Nanobody swaps against an integrase SAM-like N-terminal domain

A tryptophan sat on one of the target's helices, at a site it shared with two tyrosines, a phenylalanine and several glutamines. The target was an integrase SAM-like N-terminal domain-containing protein from Gammaproteobacteria, and the binder was a nanobody. All structures here were computed, and every statement about binding is a prediction drawn from them, not a measurement.

Target sequence: MRPANQYQAEKHMEHLLSRKLTGNRHTKVKEHTRRAKRIAAIIWTQFQVGPYQYQIKHLHWYLHSQTKHLKPATRYRYWLTIKNILKALNKEAGWIGQLQGTWIKPEGAKHHVTTKD

Starting nanobody: DVQLVESGGGLVQPGGSLRLSCAASGDIFSKSTMGWYRQAPGKQRELVATINIFGKTNYADSVKGRFTISRDNAKNTVYLQMNSLRPEDTAVYYCNARRPVSPTTIASYWGQGTLVTVSS

Co-folded model of the target and the binder:
Amino acid sequence: MRPANQYQAEKHMEHLLSRKLTGNRHTKVKEHTRRAKRIAAIIWTQFQVGPYQYQIKHLHWYLHSQTKHLKPATRYRYWLTIKNILKALNKEAGWIGQLQGTWIKPEGAKHHVTTKD
Amino acid sequence: DVQLVESGGGLVQPGGSLRLSCAASGDIFSKSTMGWYRQAPGKQRELVATINIFGKTNYADSVKGRFTISRDNAKNTVYLQMNSLRPEDTAVYYCNARRPVSPTTIASYWGQGTLVTVSS
Repeated sequence: MRPANQYQAEKHMEHLLSRKLTGNRHTKVKEHTRRAKRIAAIIWTQFQVGPYQYQIKHLHWYLHSQTKHLKPATRYRYWLTIKNILKALNKEAGWIGQLQGTWIKPEGAKHHVTTKD
Repeated sequence: DVQLVESGGGLVQPGGSLRLSCAASGDIFSKSTMGWYRQAPGKQRELVATINIFGKTNYADSVKGRFTISRDNAKNTVYLQMNSLRPEDTAVYYCNARRPVSPTTIASYWGQGTLVTVSS
């Protein structure tokens, strides 16, 4: 299911997340979906892959090259959207440790363990 | 500051061939996915082909098997070889360069276009 263009890549992402994010607060689901569609457009422009063809290198490239100049809080919001994409792809457990970096909460803030269990 | 200059358009008979070229100025070619789009009278501009910085290609279904995109990084030039041309390929063909520049923004640059007419 390789997208032929940017629009298809965005639609594939929208469809992927619509199955995983329904039932949450409407505004926050829309924000993650909007951001993720933009991520899909950026990655498709660079690599010509959609979300079902992502490898770690695609998401690593996005986080390191495209978000590196953002303020820490903003980078963290992009990281949260990436985590939702990983959950939707069933890749979070395998990939999250390799994708962590300076986009997590700023130094001095206590780490909240947000395990859902 | 960024210019894309197409050449190679013209009049050709059905079944004929044409090769379009697009030379890029400035330092964007090596960082960009290059592409060809076309717009026929009364229609929306549509994607024809792309080639990324790694050489991976992508084609519209309507041109698969007939058109070939390629890039020469030493000359900062992208090509479109068009074979088995049909009247419905008649359009202005535009060169395009696209590169991500921020988490939300894709810089996009267009040439002025070159006319291809396929007619008896």

Numbering runs sequentially along each chain, not by an antibody scheme. In the starting model, the nanobody's CDR3 loop lay across the target's helices, with P100 against that tryptophan, target W61. CDR1 reached target T45, while CDR2 met target F47, Q48 and the N-terminal stretch. A script chose the swaps, all in the nanobody, and applied each set to the parent sequence, meaning the best design up to that point.

Trial 1. R98G removed a CDR3 arginine that hydrogen-bonded to target Q6. The variant ranked far worse, and no reliable complex emerged. Glycine has no side chain and frees the backbone, so it may have loosened the base of the loop.

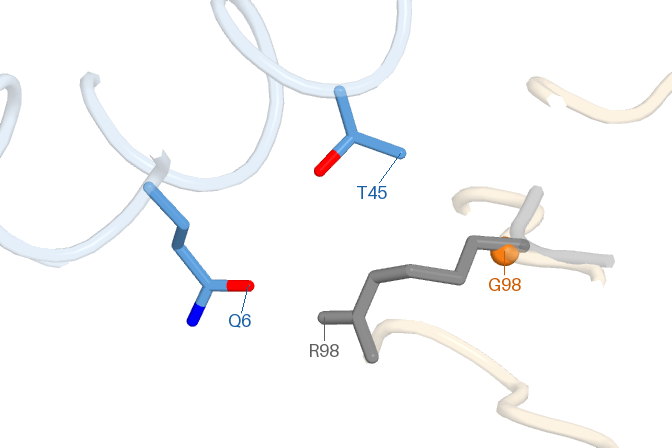
R98G near target Q6 and T45, with the old side chain in gray, the new residue in orange and target residues in blue. In every panel, a dashed line is a polar contact in that particular model; the discussion ignores those that don't recur across predictions.

Trial 2. R99E reversed the charge of the next CDR3 residue, which had no consistent contact with the target. Predicted affinity was much lower, and the placement became uncertain. Contacts did not explain this, though an acid might have disturbed the loop or suited the arginine- and lysine-rich target poorly.

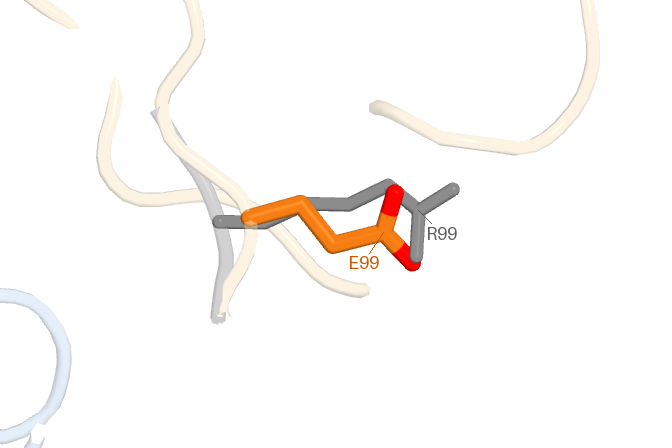
R99E, with no target residue close enough to draw.

Trial 3. F54H, P103N and I106V came together. F54 in CDR2 had rested on target F47. In CDR3, P103 had lain against target Q66, T67, L70 and Y78, its backbone bonded to Y62, while I106 covered target A41, I42 and T45. The result was a large predicted loss, with no dependable binding mode. Three nonpolar contacts became smaller or more polar at once, so no single swap could be blamed.

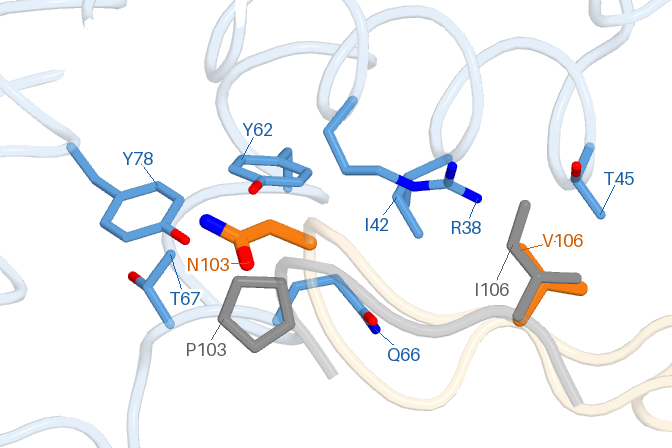
P103N and I106V, overlaid on the parent's pose, near target I42, T45, Y62, Q66 and Y78.

Trial 4. F54I, T104I and I106N altered the nanobody's contacts with target F47, R38 and the A41/I42/T45 patch, respectively. T104 had leaned on R38 and hydrogen-bonded to it through the backbone. This design was predicted to bind far worse and found no clear placement. A polar amide on a largely nonpolar patch was one plausible cause among the three swaps.

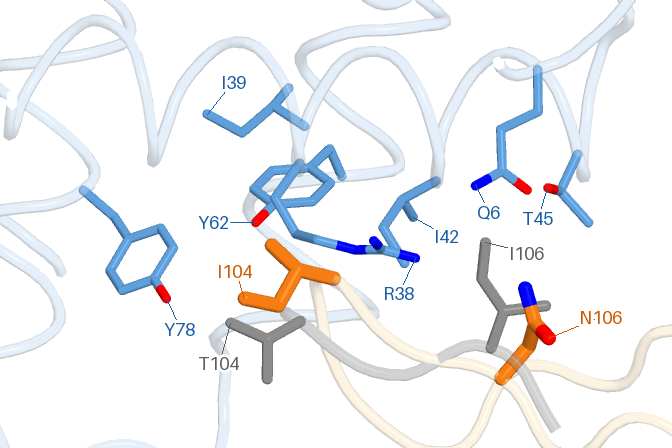
I106N and T104I, overlaid on the parent's pose, near target R38, I42 and T45.

Trial 5. R98K put a lysine in place of the arginine bonded to target Q6. Predicted affinity was essentially unchanged, and the parent sequence stayed. The lysine lost that bond and only grazed target T45. Set beside the glycine result, this suggested that a long, positive side chain mattered more than the bond itself.

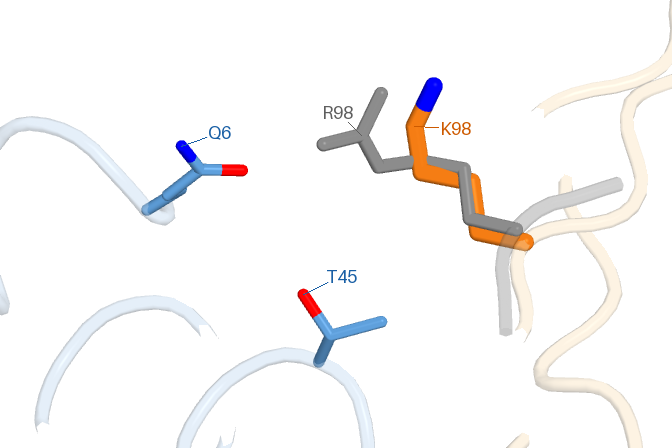
R98K near target Q6 and T45.

Trial 6. F54L, K56D and T104K replaced the ring on target F47, a CDR2 lysine near the like charge of target R2, and the threonine on target R38. The variant ranked worse. L54 made no lasting contact, D56 merely brushed target Q48, and K104 kept both the backbone bond and the packing with R38. Losing the aromatic contact or bringing a positive charge beside R38 may have outweighed any relief near R2.

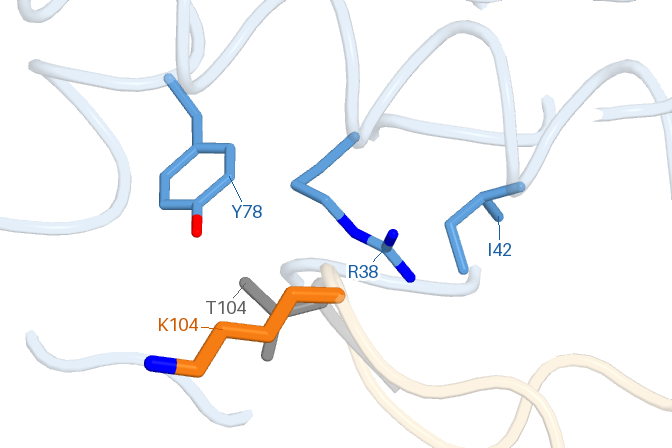
T104K near target R38, I42 and Y78.

Trial 7. T33I, N52D and P103I touched all three CDRs. T33 had hydrogen-bonded to the backbone of target T45, N52 to target Q48, and P103 had sat beside target L70 and Y78. Predicted affinity fell steeply, leaving no trustworthy model of the complex. Isoleucine lacks threonine's hydroxyl, aspartate lacks asparagine's hydrogen donor, and a branched residue might have crowded position 103; any of these could have contributed.

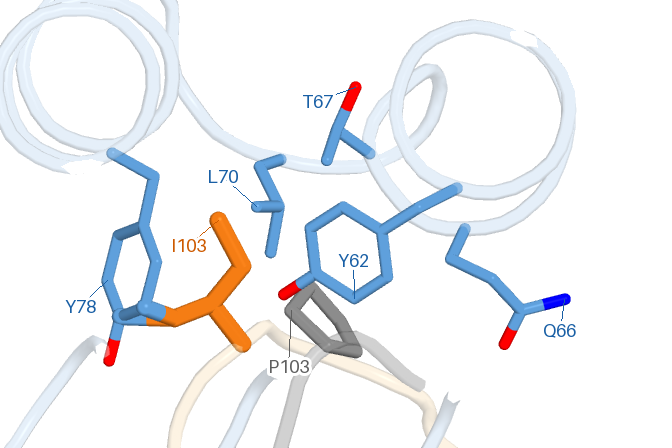
P103I among target Y62, Q66, T67, L70 and Y78.

Trial 8. T33S, F54I and S102A changed the residue bonded to target T45, the ring on target F47, and a CDR3 serine whose backbone bonded to target Q66. The design ranked far worse, with its position unresolved. Both hydrogen bonds remained chemically possible, which cast some suspicion on the missing ring, though nothing isolated it.

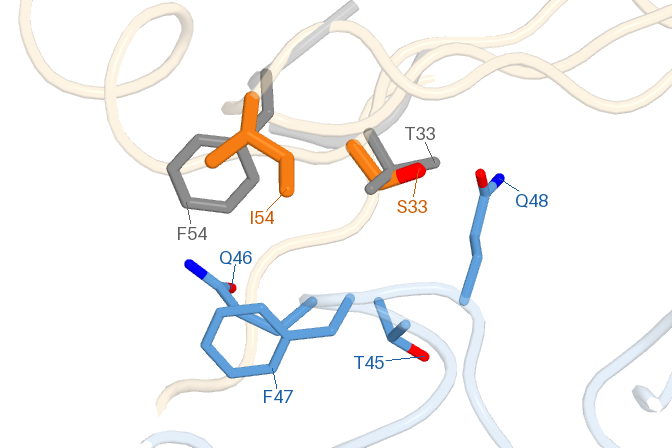
T33S and F54I near target T45, Q46, F47 and Q48.

Trial 9. F54G, N58R and I106F were combined. F54 had met target F47, N58 in CDR2 had bonded to the backbone of target A4, and I106 had covered target A41, I42 and T45. A large predicted loss followed, and the nanobody had no convincing placement. One contact lost its side chain while two gained bulk, so the surfaces probably no longer matched.

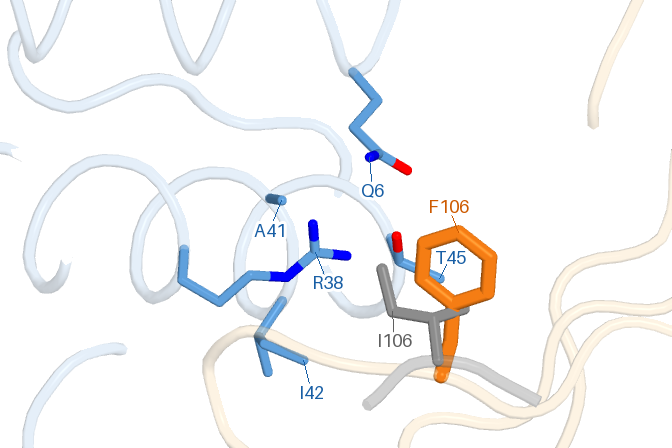
I106F, overlaid on the parent's pose, near target R38, A41, I42 and T45.

Trial 10. T33S, K56D and T104L replaced the residues by target T45, R2 and R38, respectively. This variant was predicted to bind much worse, with no reliable geometry. T33S had now appeared in two large losses, hinting that threonine's methyl group was useful, but it was never tested alone.

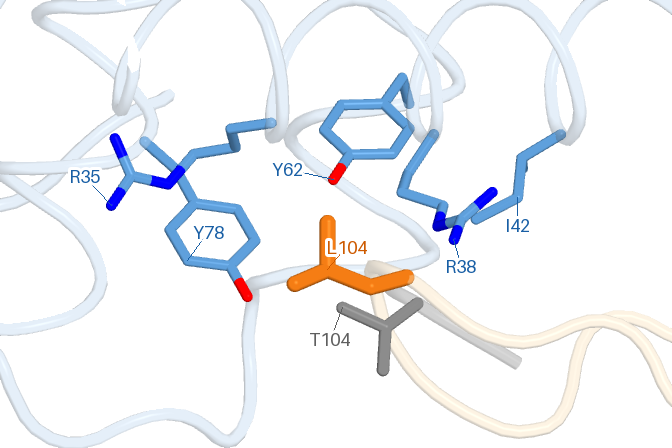
T104L near target R35, R38, I42, Y62 and Y78.

Trial 11. K56F exchanged the lysine near target R2 for an aromatic ring. Predicted affinity was far lower, and the docking became uncertain. Removing a like charge was therefore not enough; a bulky, nonpolar group perhaps fitted badly at this polar edge.

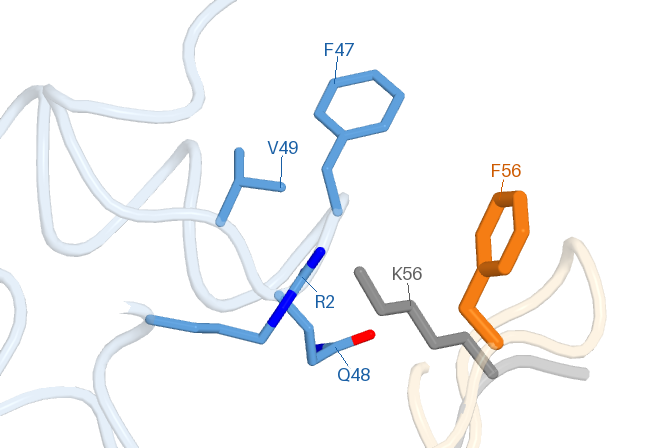
K56F near target R2, F47, Q48 and V49.

Trial 12. N58R, R99Q and P103G changed the asparagine on target A4, the arginine without a regular partner, and the proline against target L70 and Y78. The set ranked far worse and gave no credible complex. Glycine may have left CDR3 too flexible, although both other positions had also changed in earlier large losses.

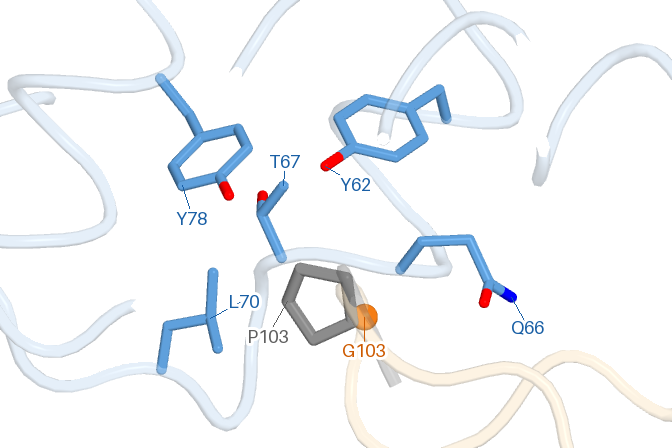
P103G among target Y62, Q66, T67, L70 and Y78.

Trial 13. I53T made a CDR2 residue that skimmed target Q46 smaller and more polar. The ranking held about level, so the swap was not kept. Threonine skimmed Q46 too, suggesting that this position contributed little.

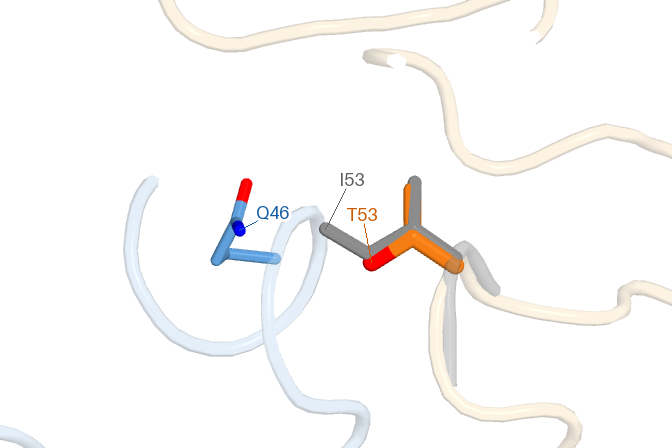
I53T beside target Q46.

Trial 14. P103A replaced the proline that lay against target Q66, T67, L70 and Y78 and bonded through its backbone to target Y62. It brought a large predicted gain and became the parent sequence. Alanine kept the Y62 bond and the packing on T67, L70 and Y78, and added a hydrogen bond between its backbone and that of Q66. Proline has no backbone NH to donate, so alanine probably supplied the missing donor while staying small enough to fit.

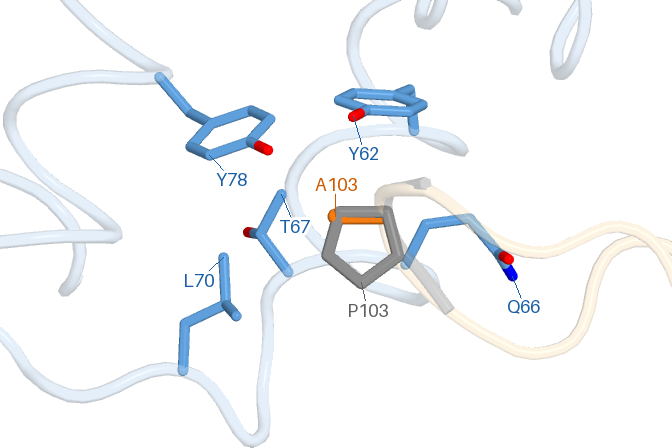
P103A among target Y62, Q66, T67, L70 and Y78.

Trial 15. F54I, P100K and I106F were made on the new parent sequence. F54 had rested on target F47, P100 on target I42, T45 and W61, and I106 on the adjoining patch. Predicted affinity dropped sharply, and no dependable arrangement remained. A charge against tryptophan and isoleucine was a likely liability, though the other swaps could have shared the cost.

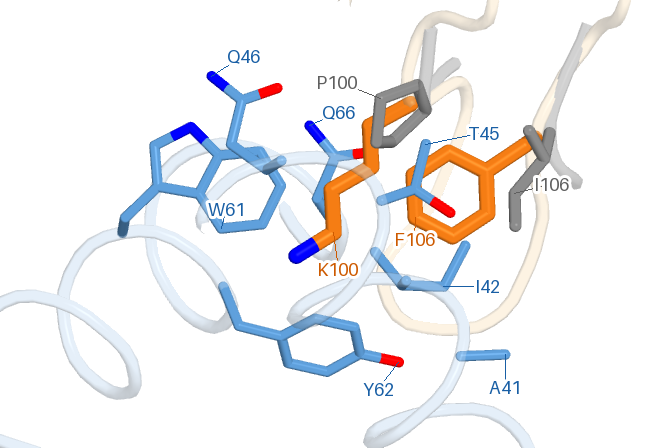
I106F and P100K, overlaid on the parent's pose, near target A41, I42, T45 and W61.

Trial 16. P100D alone changed the proline on target I42, T45 and W61. The variant ranked far worse, without a clear binding mode. Proline offered nonpolar surface and a rigid backbone, and aspartate probably sacrificed both while bringing a charge that is costly to bury.

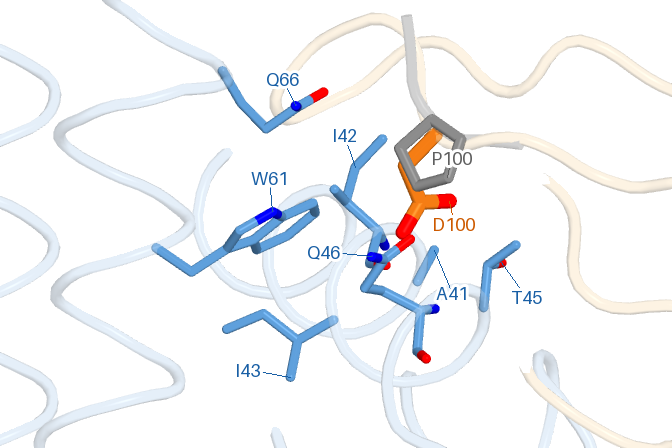
P100D, overlaid on the parent's pose, near target I42, T45 and W61.

Trial 17. I106T shortened the residue covering target A41, I42 and T45 and gave it a hydroxyl. It was predicted to bind far worse, and its placement was unreliable. Threonine retains isoleucine's branching, so the patch seemed to need the full nonpolar side chain.

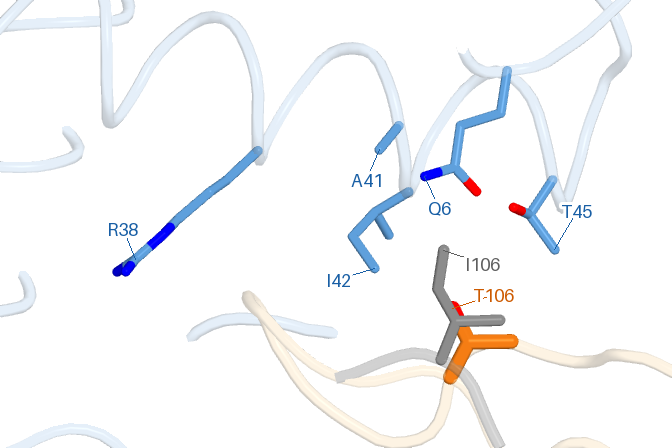
I106T near target A41, I42 and T45.

Trial 18. F54Y, K56S and R98K replaced the ring on target F47, the lysine now pressed against target R2, and the arginine bonded to target Q6. Predicted affinity was higher, and all three swaps entered the parent sequence. Y54 stayed on F47 and added a hydrogen bond to target Q46. S56 lightly touched target Q48, ending the like-charge pairing, and K98 grazed target T45. R98K had been neutral on the earlier parent, so the CDR2 swaps were the likelier source of the gain, though they could not be separated.

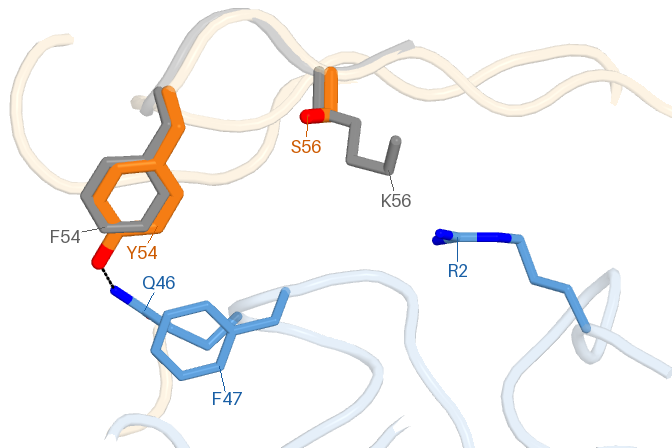
F54Y and K56S near target R2, Q46 and F47.

Trial 19. A103Q lengthened the alanine that lay against target L70 and Y78 and made backbone bonds with target Y62 and Q66. The variant ranked worse and was set aside. Glutamine kept all of those contacts, so they did not explain the loss; a larger polar side chain may simply have been less comfortable there.

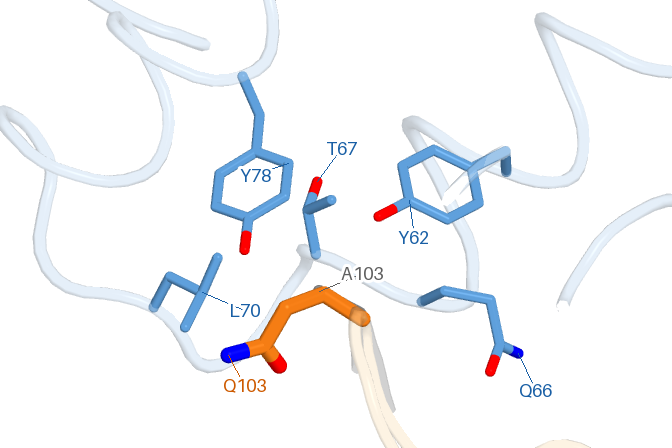
A103Q among target Y62, Q66, T67, L70 and Y78.

The best design overall came from trial 18 and carried F54Y, K56S, R98K and P103A. It ranked far better than the start, with a confidently modelled interface.

Final nanobody: DVQLVESGGGLVQPGGSLRLSCAASGDIFSKSTMGWYRQAPGKQRELVATINIYGSTNYADSVKGRFTISRDNAKNTVYLQMNSLRPEDTAVYYCNAKRPVSATTIASYWGQGTLVTVSS

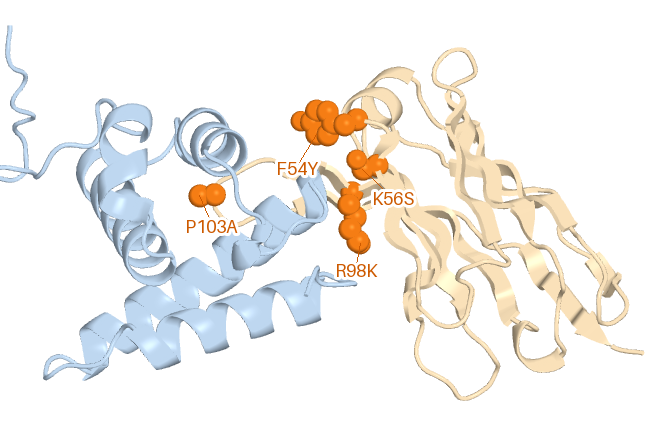
The final complex, with the target in pale blue, the nanobody in pale orange and the changed side chains as orange spheres.

The predictions favored a compact, nonpolar CDR3 face against this target: proline at 100 on target I42, T45 and W61, and isoleucine at 106 on target A41, I42 and T45. At 103 they favored alanine, small enough to sit by target L70 and Y78 and able to bond to the backbone of Q66. Around this core, the final model kept backbone bonds from nanobody S102 and T104 to target Q66 and R38, and hydrogen bonds from nanobody T33, N52 and N58 to target T45, Q48 and A4.

In CDR2, the favored pairing was tyrosine at 54, reaching target F47 and Q46, with a small, neutral serine at 56. Position 98 accepted either long, positive side chain, and 53 tolerated threonine. The predictions argued against glycine at 98, an acid at 99 or 100, phenylalanine at 56, a larger polar residue at 103 and a smaller polar one at 106.